# Nanobody replacements at the surface of a clostridial S4 domain protein

The target is an RNA-binding S4 domain-containing protein from Clostridia, or possibly one domain of it. The site spans helices, strands and loops, with both charged and nonpolar side chains.

Target sequence: MKENETLKRRVLDLANRCYQQNIYTFSGFLNAAEVSDVYSMERELDFIPWKLFGGTEGCERQMLRFGSEETLGYEEEFPISCVVIRPSAPKFAEDLSHRDFLGALMNLGIERDVLGDIIVRDSVGYVFCEDAMAAYLADNITQVRHTVMTTEVTKECPGQAAPQFLEEEFVVSSNRCDAIIAKAYKLSRTRSTELFHAGKIFVNGRQYDRNSGILKSGDIVSVRGFGKFVFRGFLQETKKGRIRVGIARYV

Starting nanobody: EVQLVESGGGLVQPGGSLRLSCAASGRTDEIYDMAWFRQAPGQEREFVAGILRSGVVTLYADSVRGRFTNSRDNSKNTLYLQMNSLRAEDTAVYYCAAALWPTFSYLDRPLRLDYWGQGTLVTVSS

Backbone model:
Amino acid sequence: MKENETLKRRVLDLANRCYQQNIYTFSGFLNAAEVSDVYSMERELDFIPWKLFGGTEGCERQMLRFGSEETLGYEEEFPISCVVIRPSAPKFAEDLSHRDFLGALMNLGIERDVLGDIIVRDSVGYVFCEDAMAAYLADNITQVRHTVMTTEVTKECPGQAAPQFLEEEFVVSSNRCDAIIAKAYKLSRTRSTELFHAGKIFVNGRQYDRNSGILKSGDIVSVRGFGKFVFRGFLQETKKGRIRVGIARYV
Amino acid sequence: EVQLVESGGGLVQPGGSLRLSCAASGRTDEIYDMAWFRQAPGQEREFVAGILRSGVVTLYADSVRGRFTNSRDNSKNTLYLQMNSLRAEDTAVYYCAAALWPTFSYLDRPLRLDYWGQGTLVTVSS
């Protein structure tokens, strides 16, 4: 509660600075819970154009920008770069995970909030960061675990750096989120409900215990021990009164 | 609320050294980027050095590059400025400043900084 009000106050101050000084203003990278808090403020922010962006489409961690070319007379892009971290000798590379890349980055003594999403594909790391950090990361990340690495900084995000999704549709008998999770992970309704009560369900970065709750389009659902998906929405009601839903499963 | 208190100023001979400190207190977890500015009598406040939240990326005015070293200890909420090879033109009141959000390429603009210290006087004179 108090931390949420602190973020909202600081976001409004940032918006007001844009409005009063006629300049673009930016947050750092916000996590999923903070991004959700910004969306909850959209009425309070109605007086100023704003956008959230993490460096490529689908990023979970995003910067907030206030301003627009229409209102300010010039365009200012998000100050985000992608650092690509590749094994020097791919045939000898370890099978590297997100945790391995995060560990290497944190060993530099930097704060997590200067980094956006870390995407790992085939032991290649794609690290979104503030522009000012990119050269430092490229110069100082030479190894992840025991694998020697080379690096490249780019503003043009490779397609592999975007979060990857498997789009799925299925039919549920109820619009409740426990029914959706049960179907998404092939669980009984009872087992799905137990995950809520065990504190294993997170929606938009926050623990979510309302097994009867109704998800909104764009909600990021994390099921500890199973996976994560974006809820796309309730697509249509079938002739027998069942509901077709869409999700995008993180892969 | 964040409060910034500078210390370490004083009188030093040309070619000498001083180390300035800026202790932050209050809601220090909200501090992002930090910077040093200075103001000589009759002049506008000018950027000296900046350091990003990470503590590893630093920026310097051309007039001090190679002579001044900016550093920050986030565990102590303290910003430091090591000033070597001091010259008479370095005489000024030195101010610590902090931003609550990333300043990126704008750390050298006073309007992008949210909190300011009271300043500490550095005098370089024989």

The consequences of each replacement are inferred from predicted complexes, so both structures and outcomes are computed, not measured. Numbering is sequential along each chain and follows no antibody scheme. Each candidate is made from, and compared with, the best binder so far, called the template.

## Candidate 1

With Val56 to Leu in CDR2 and Phe104 to Tyr in CDR3, predicted affinity is lower. Neither this candidate nor the starting design is placed reliably on the target, so contacts cannot explain the difference. The starting design remains the template.

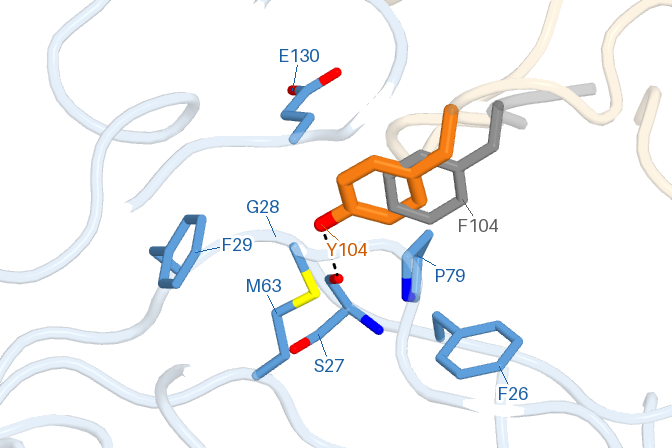
Phe104 to Tyr (old side chain gray, new orange), with target residues including Phe26, Pro79 and Glu130 in blue. The close-ups each come from a single predicted structure, whose polar contacts are dashed; the text counts only contacts that most of the models share.

## Candidate 2

Ser54 to Glu in CDR2 is predicted to be tolerated, with essentially no change. The binding mode stays uncertain, leaving no identifiable partner for the added negative charge, and the replacement is not kept.

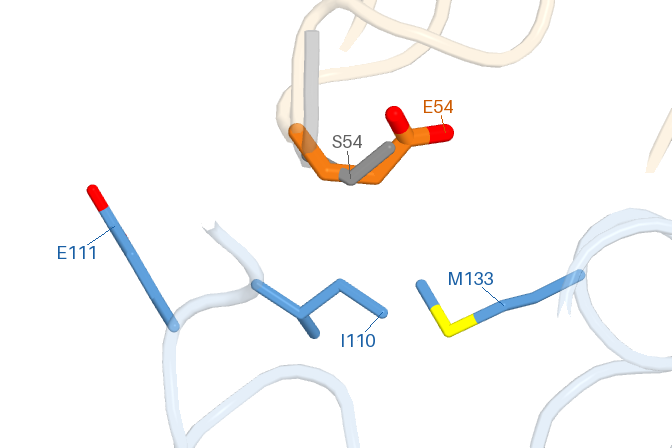
Ser54 to Glu, with target Ile110, Glu111 and Met133.

## Candidate 3

Two CDR3 replacements, Thr103 to Ser and Arg112 to Gln, come out far ahead in the prediction. A defined complex now emerges, in which Gln112 hydrogen-bonds to the backbone of target Tyr24 and rests against target Thr25, while Ser103 only grazes target Glu130. A neutral amide and a smaller hydroxyl side chain may help the loop settle, but their contributions cannot be separated. Both enter the template.

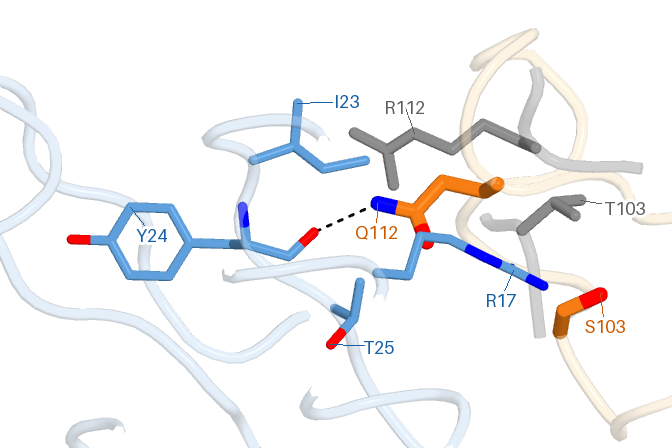
Arg112 to Gln and Thr103 to Ser, with target Arg17, Ile23, Tyr24 and Thr25.

## Candidate 4

Ser105 to Arg, Tyr106 to Arg and Gln112 to Glu, all in CDR3, are together predicted to be very damaging and are dropped. In the template, Ser105 hydrogen-bonds to target Glu130 and the backbone of target Ala132, and Tyr106 lies against target Phe26 and Pro79. The candidate has no reliable placement, perhaps because a long arginine cannot reproduce serine's close-range bonds.

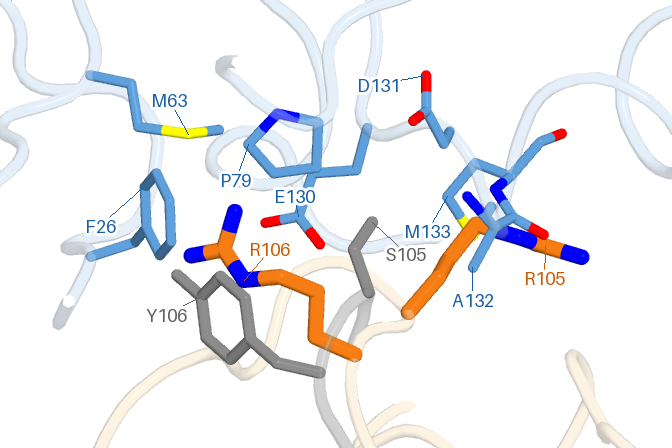
Ser105 to Arg and Tyr106 to Arg, overlaid on the template's pose, with target Phe26, Pro79, Glu130 and Ala132.

## Candidate 5

Combining Tyr32 to Ser in CDR1 with Ser105 to Thr and Tyr106 to Thr scores far below the template, which stands. Thr105 still bonds to target Glu130 but no longer to the backbone of target Ala132. Ser32 and Thr106 find no lasting partner, and binder Leu52 leaves target Ile110. New salt bridges from binder Arg53 to target Glu111 and Asp113 apparently fail to offset these losses.

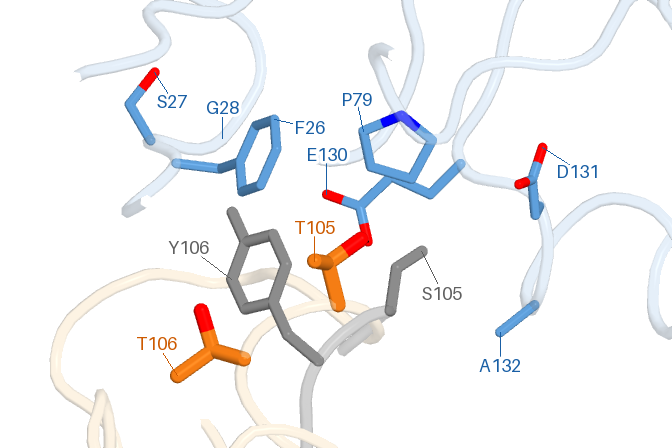
Ser105 to Thr and Tyr106 to Thr, with target Phe26, Pro79, Glu130 and Ala132.

## Candidate 6

For Leu59 to Phe in CDR2, with Ser103 to Lys and Gln112 to Thr, the predicted effect is strongly negative. No dependable complex remains, and none is retained. The larger side chains may crowd target Ala132 and Glu130, which Leu59 and Ser103 respectively touch, and threonine may be too short to reach the backbone of target Tyr24.

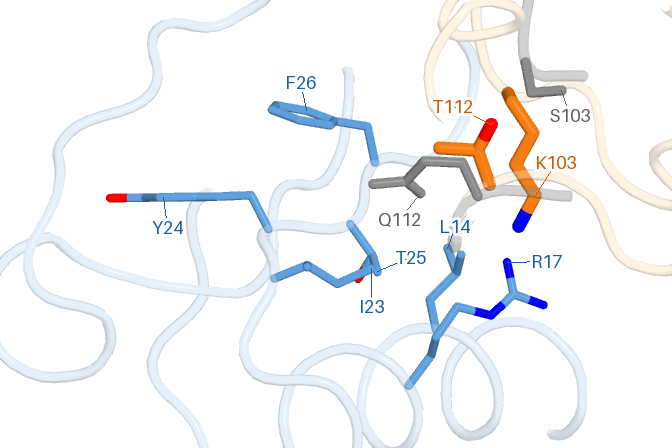
Gln112 to Thr and Ser103 to Lys, overlaid on the template's pose, with target Arg17, Tyr24, Thr25 and Phe26.

## Candidate 7

Val57 to Tyr, Trp101 to Phe and Gln112 to Ser come out behind in the prediction. In CDR2, Tyr57 preserves the packing against target Met133 and Tyr136. In CDR3, the smaller ring of Phe101 meets target Arg10 and Leu14 but misses Ser27 and Leu30, and Ser112 forfeits the bond to target Tyr24. Shorter reach is a plausible cause, and the template is unchanged.

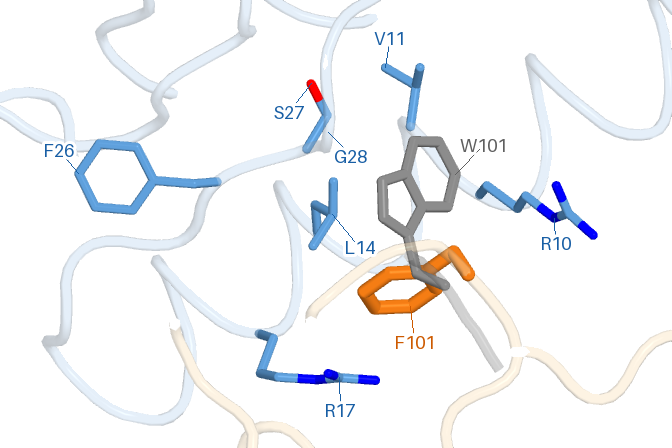
Trp101 to Phe, with target Arg10, Val11, Leu14 and Ser27.

## Candidate 8

With Tyr106 to His, Leu111 to Arg and Asp114 to Ser in CDR3, predicted affinity is lower, so the template stays. His106 retains tyrosine's packing partners, and Arg111 adds a bond to the backbone of target Gln21. However, the salt bridge from Asp114 to target Arg17 becomes a hydrogen bond from neutral serine. Losing that charge pairing may outweigh the gain.

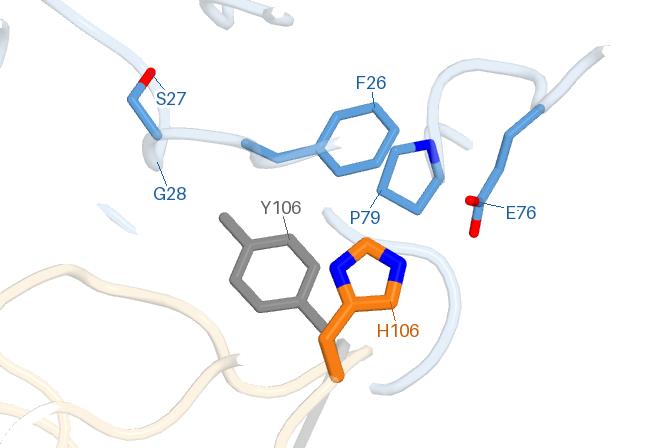
Tyr106 to His, with target Phe26, Glu76 and Pro79.

## Candidate 9

Val56 to Ser together with Trp101 to Arg scores far below the template and is discarded. The binder's position becomes uncertain. In the template, Val56 touches target Gly109, and Trp101 covers target Arg10, Leu14, Ser27 and Leu30. Exchanging that broad ring for a positive charge beside target Arg10 is probably unfavorable, although it is not tested alone.

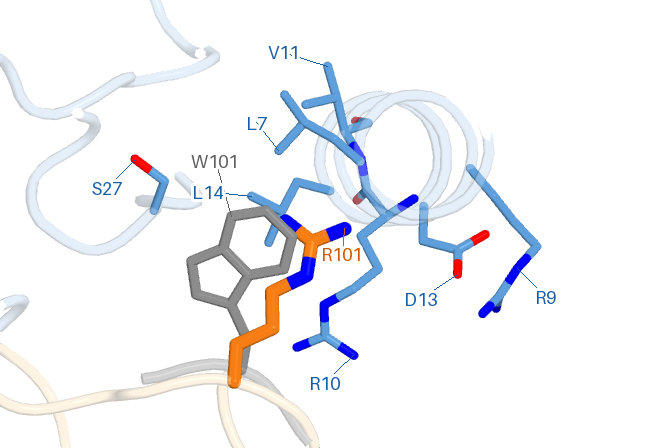
Trp101 to Arg, overlaid on the template's pose, with target Leu7, Arg10, Leu14 and Ser27.

## Candidate 10

Pro102 to Ser, Tyr106 to Arg and Leu111 to Asn are jointly predicted to be advantageous, and all pass into the template. Where proline touches target Asp113, Ser102 instead hydrogen-bonds to target Glu130. Arg106 stays against target Phe26 and bonds to its backbone, while Asn111 maintains contact with target Ile23. The added hydrogen bonds may explain the gain, which suggests that Arg106 alone does not account for candidate 4.

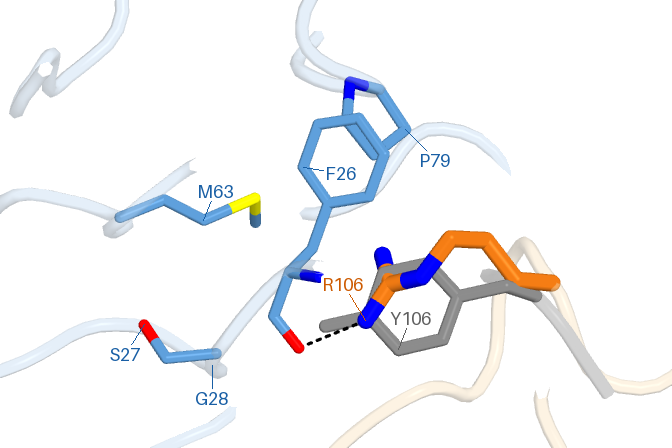
Tyr106 to Arg, with target Phe26, Ser27 and Pro79.

## Candidate 11

Leu52 to Gly in CDR2, with Ser103 to Arg and Arg106 to Gly, has a negative predicted effect and is not carried forward. Lacking side chains, the glycines give up the contacts of Leu52 with target Ile110 and Met133, and of Arg106 with target Phe26. Arg103 now leans on Phe26, apparently without making up the deficit, and binder Ser102 loses its bond to target Glu130.

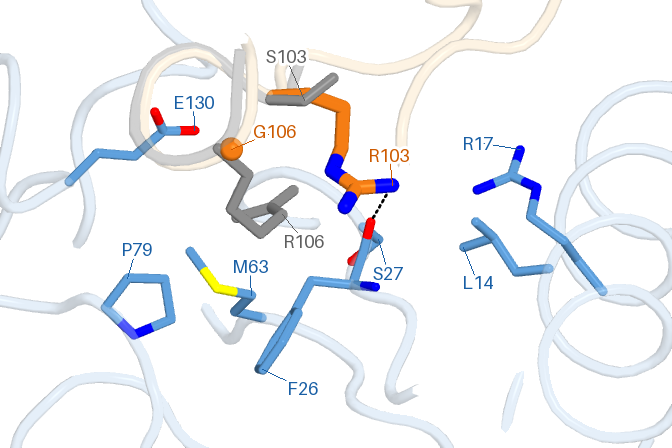
Ser103 to Arg and Arg106 to Gly, with target Phe26, Pro79 and Glu130.

## Candidate 12

Leu52 to Phe, plus the reversions Arg106 to Tyr and Gln112 to Arg, comes out far behind in the prediction. Arg112 keeps the bond to target Tyr24 and adds a salt bridge to target Glu76. Yet Phe52 loses target Ile110, binder Leu59 leaves target Ala132, and bonds to the target backbone at Phe26 and Asp131 disappear. The bulkier ring may displace CDR2, though these contacts do not clearly explain so large a drop. The template is retained.

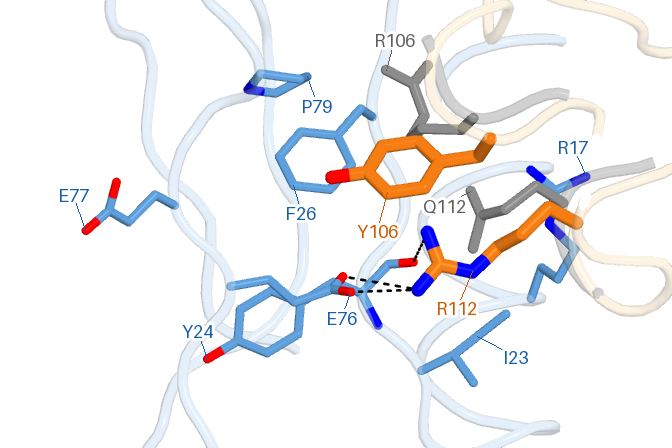
Arg106 to Tyr and Gln112 to Arg, with target Tyr24, Phe26, Glu76 and Pro79.

## Candidate 13

With Tyr32 to Arg alone, predicted affinity is much higher, and this candidate becomes the template. Tyrosine only brushes target Arg10 and Asp113, whereas arginine forms a salt bridge with Asp113, probably giving CDR1 a charged anchor. CDR3 also adjusts: Trp101 reaches target Leu7 and Ser103 pairs backbone to backbone with target Phe26, while Leu100 and Ser102 lose hydrogen bonds.

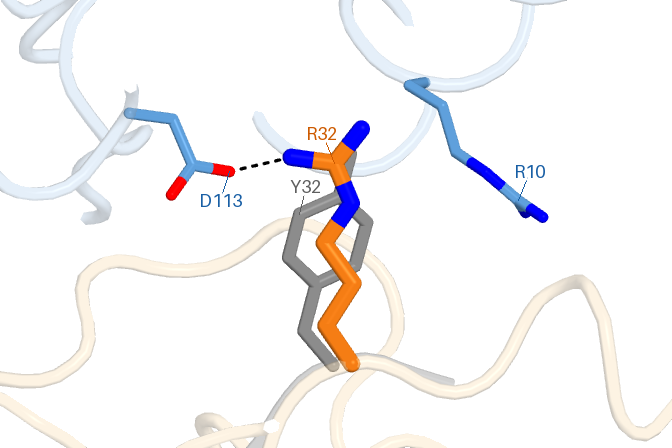
Tyr32 to Arg, with target Arg10 and Asp113.

## Candidate 14

Ser54 to Thr, Phe104 to Ile and Ser105 to Arg are predicted to be highly damaging and are not adopted. No trustworthy complex results. In the template, Ser54 bonds to target Gly109 and Glu111, Phe104 lies across target Glu130, Ala132 and Met133, and Ser105 bonds to target Glu130, Asp131 and Ala132. Arg105 recurs from candidate 4, making it a suspect, though the branched replacements may contribute.

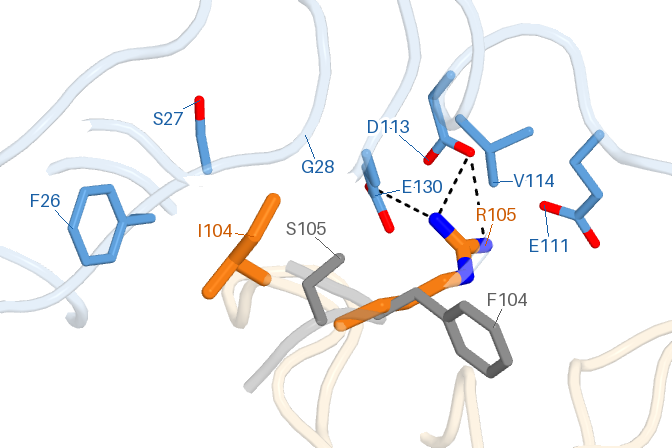
Ser105 to Arg and Phe104 to Ile, with target Phe26, Glu111, Asp113 and Glu130.

## Candidate 15

Ser105 to Trp scores far below the template and is set aside. The indole contacts target Phe26, Pro79 and Glu130, but all the hydrogen bonds made by Ser105 vanish. Binder Val57 and Leu59 also part from target Met133 and Ala132, respectively. This isolated replacement suggests that added bulk cannot substitute for serine's compact polar fit.

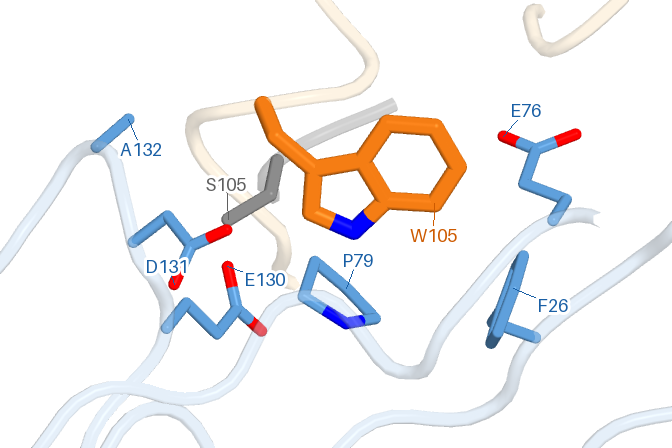
Ser105 to Trp, with target Phe26, Pro79, Glu130, Asp131 and Ala132.

## What the predictions favor

The best design is candidate 13, with predicted affinity far higher than at the start. It carries Tyr32 to Arg, Pro102 to Ser, Thr103 to Ser, Tyr106 to Arg, Leu111 to Asn and Arg112 to Gln.

Final sequence: EVQLVESGGGLVQPGGSLRLSCAASGRTDEIRDMAWFRQAPGQEREFVAGILRSGVVTLYADSVRGRFTNSRDNSKNTLYLQMNSLRAEDTAVYYCAAALWSSFSRLDRPNQLDYWGQGTLVTVSS

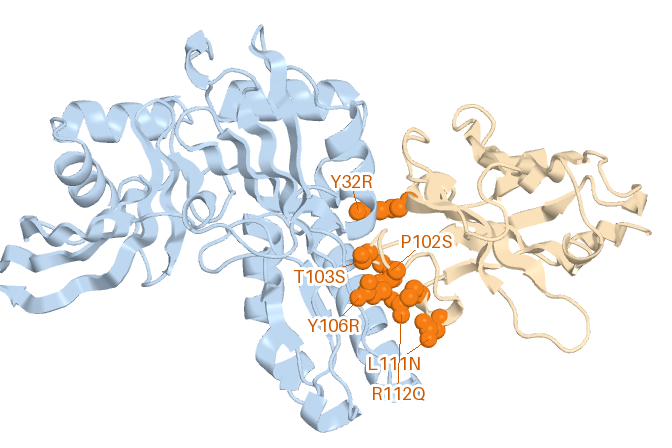
The final complex, with the target pale blue, the binder pale orange and side chains that differ from the start as orange spheres.

The clearest preferences come from single replacements: arginine at binder position 32, opposite target Asp113, and a small hydrogen-bonding serine at 105, beside target Glu130 to Ala132.

The rest is inferred from grouped replacements and modelled contacts. CDR3 carries most of the interface. There the predictions favor a broad aromatic Trp101 against the target helix bearing Arg10 and Leu14, a small Ser103 beside target Phe26, and Gln112 bonding to the target backbone. Charges are matched where binder Arg106 and Arg109 meet target Glu76, and binder Asp114 meets target Arg17. Nonpolar Leu52, Val57 and Leu59 of CDR2 join binder Phe104 in covering target Ile110, Ala132, Met133 and Tyr136.

The predictions disfavor bulk at binder position 105, and combinations that shrink or charge Trp101, strip the side chains from 52 and 106, or neutralize Asp114.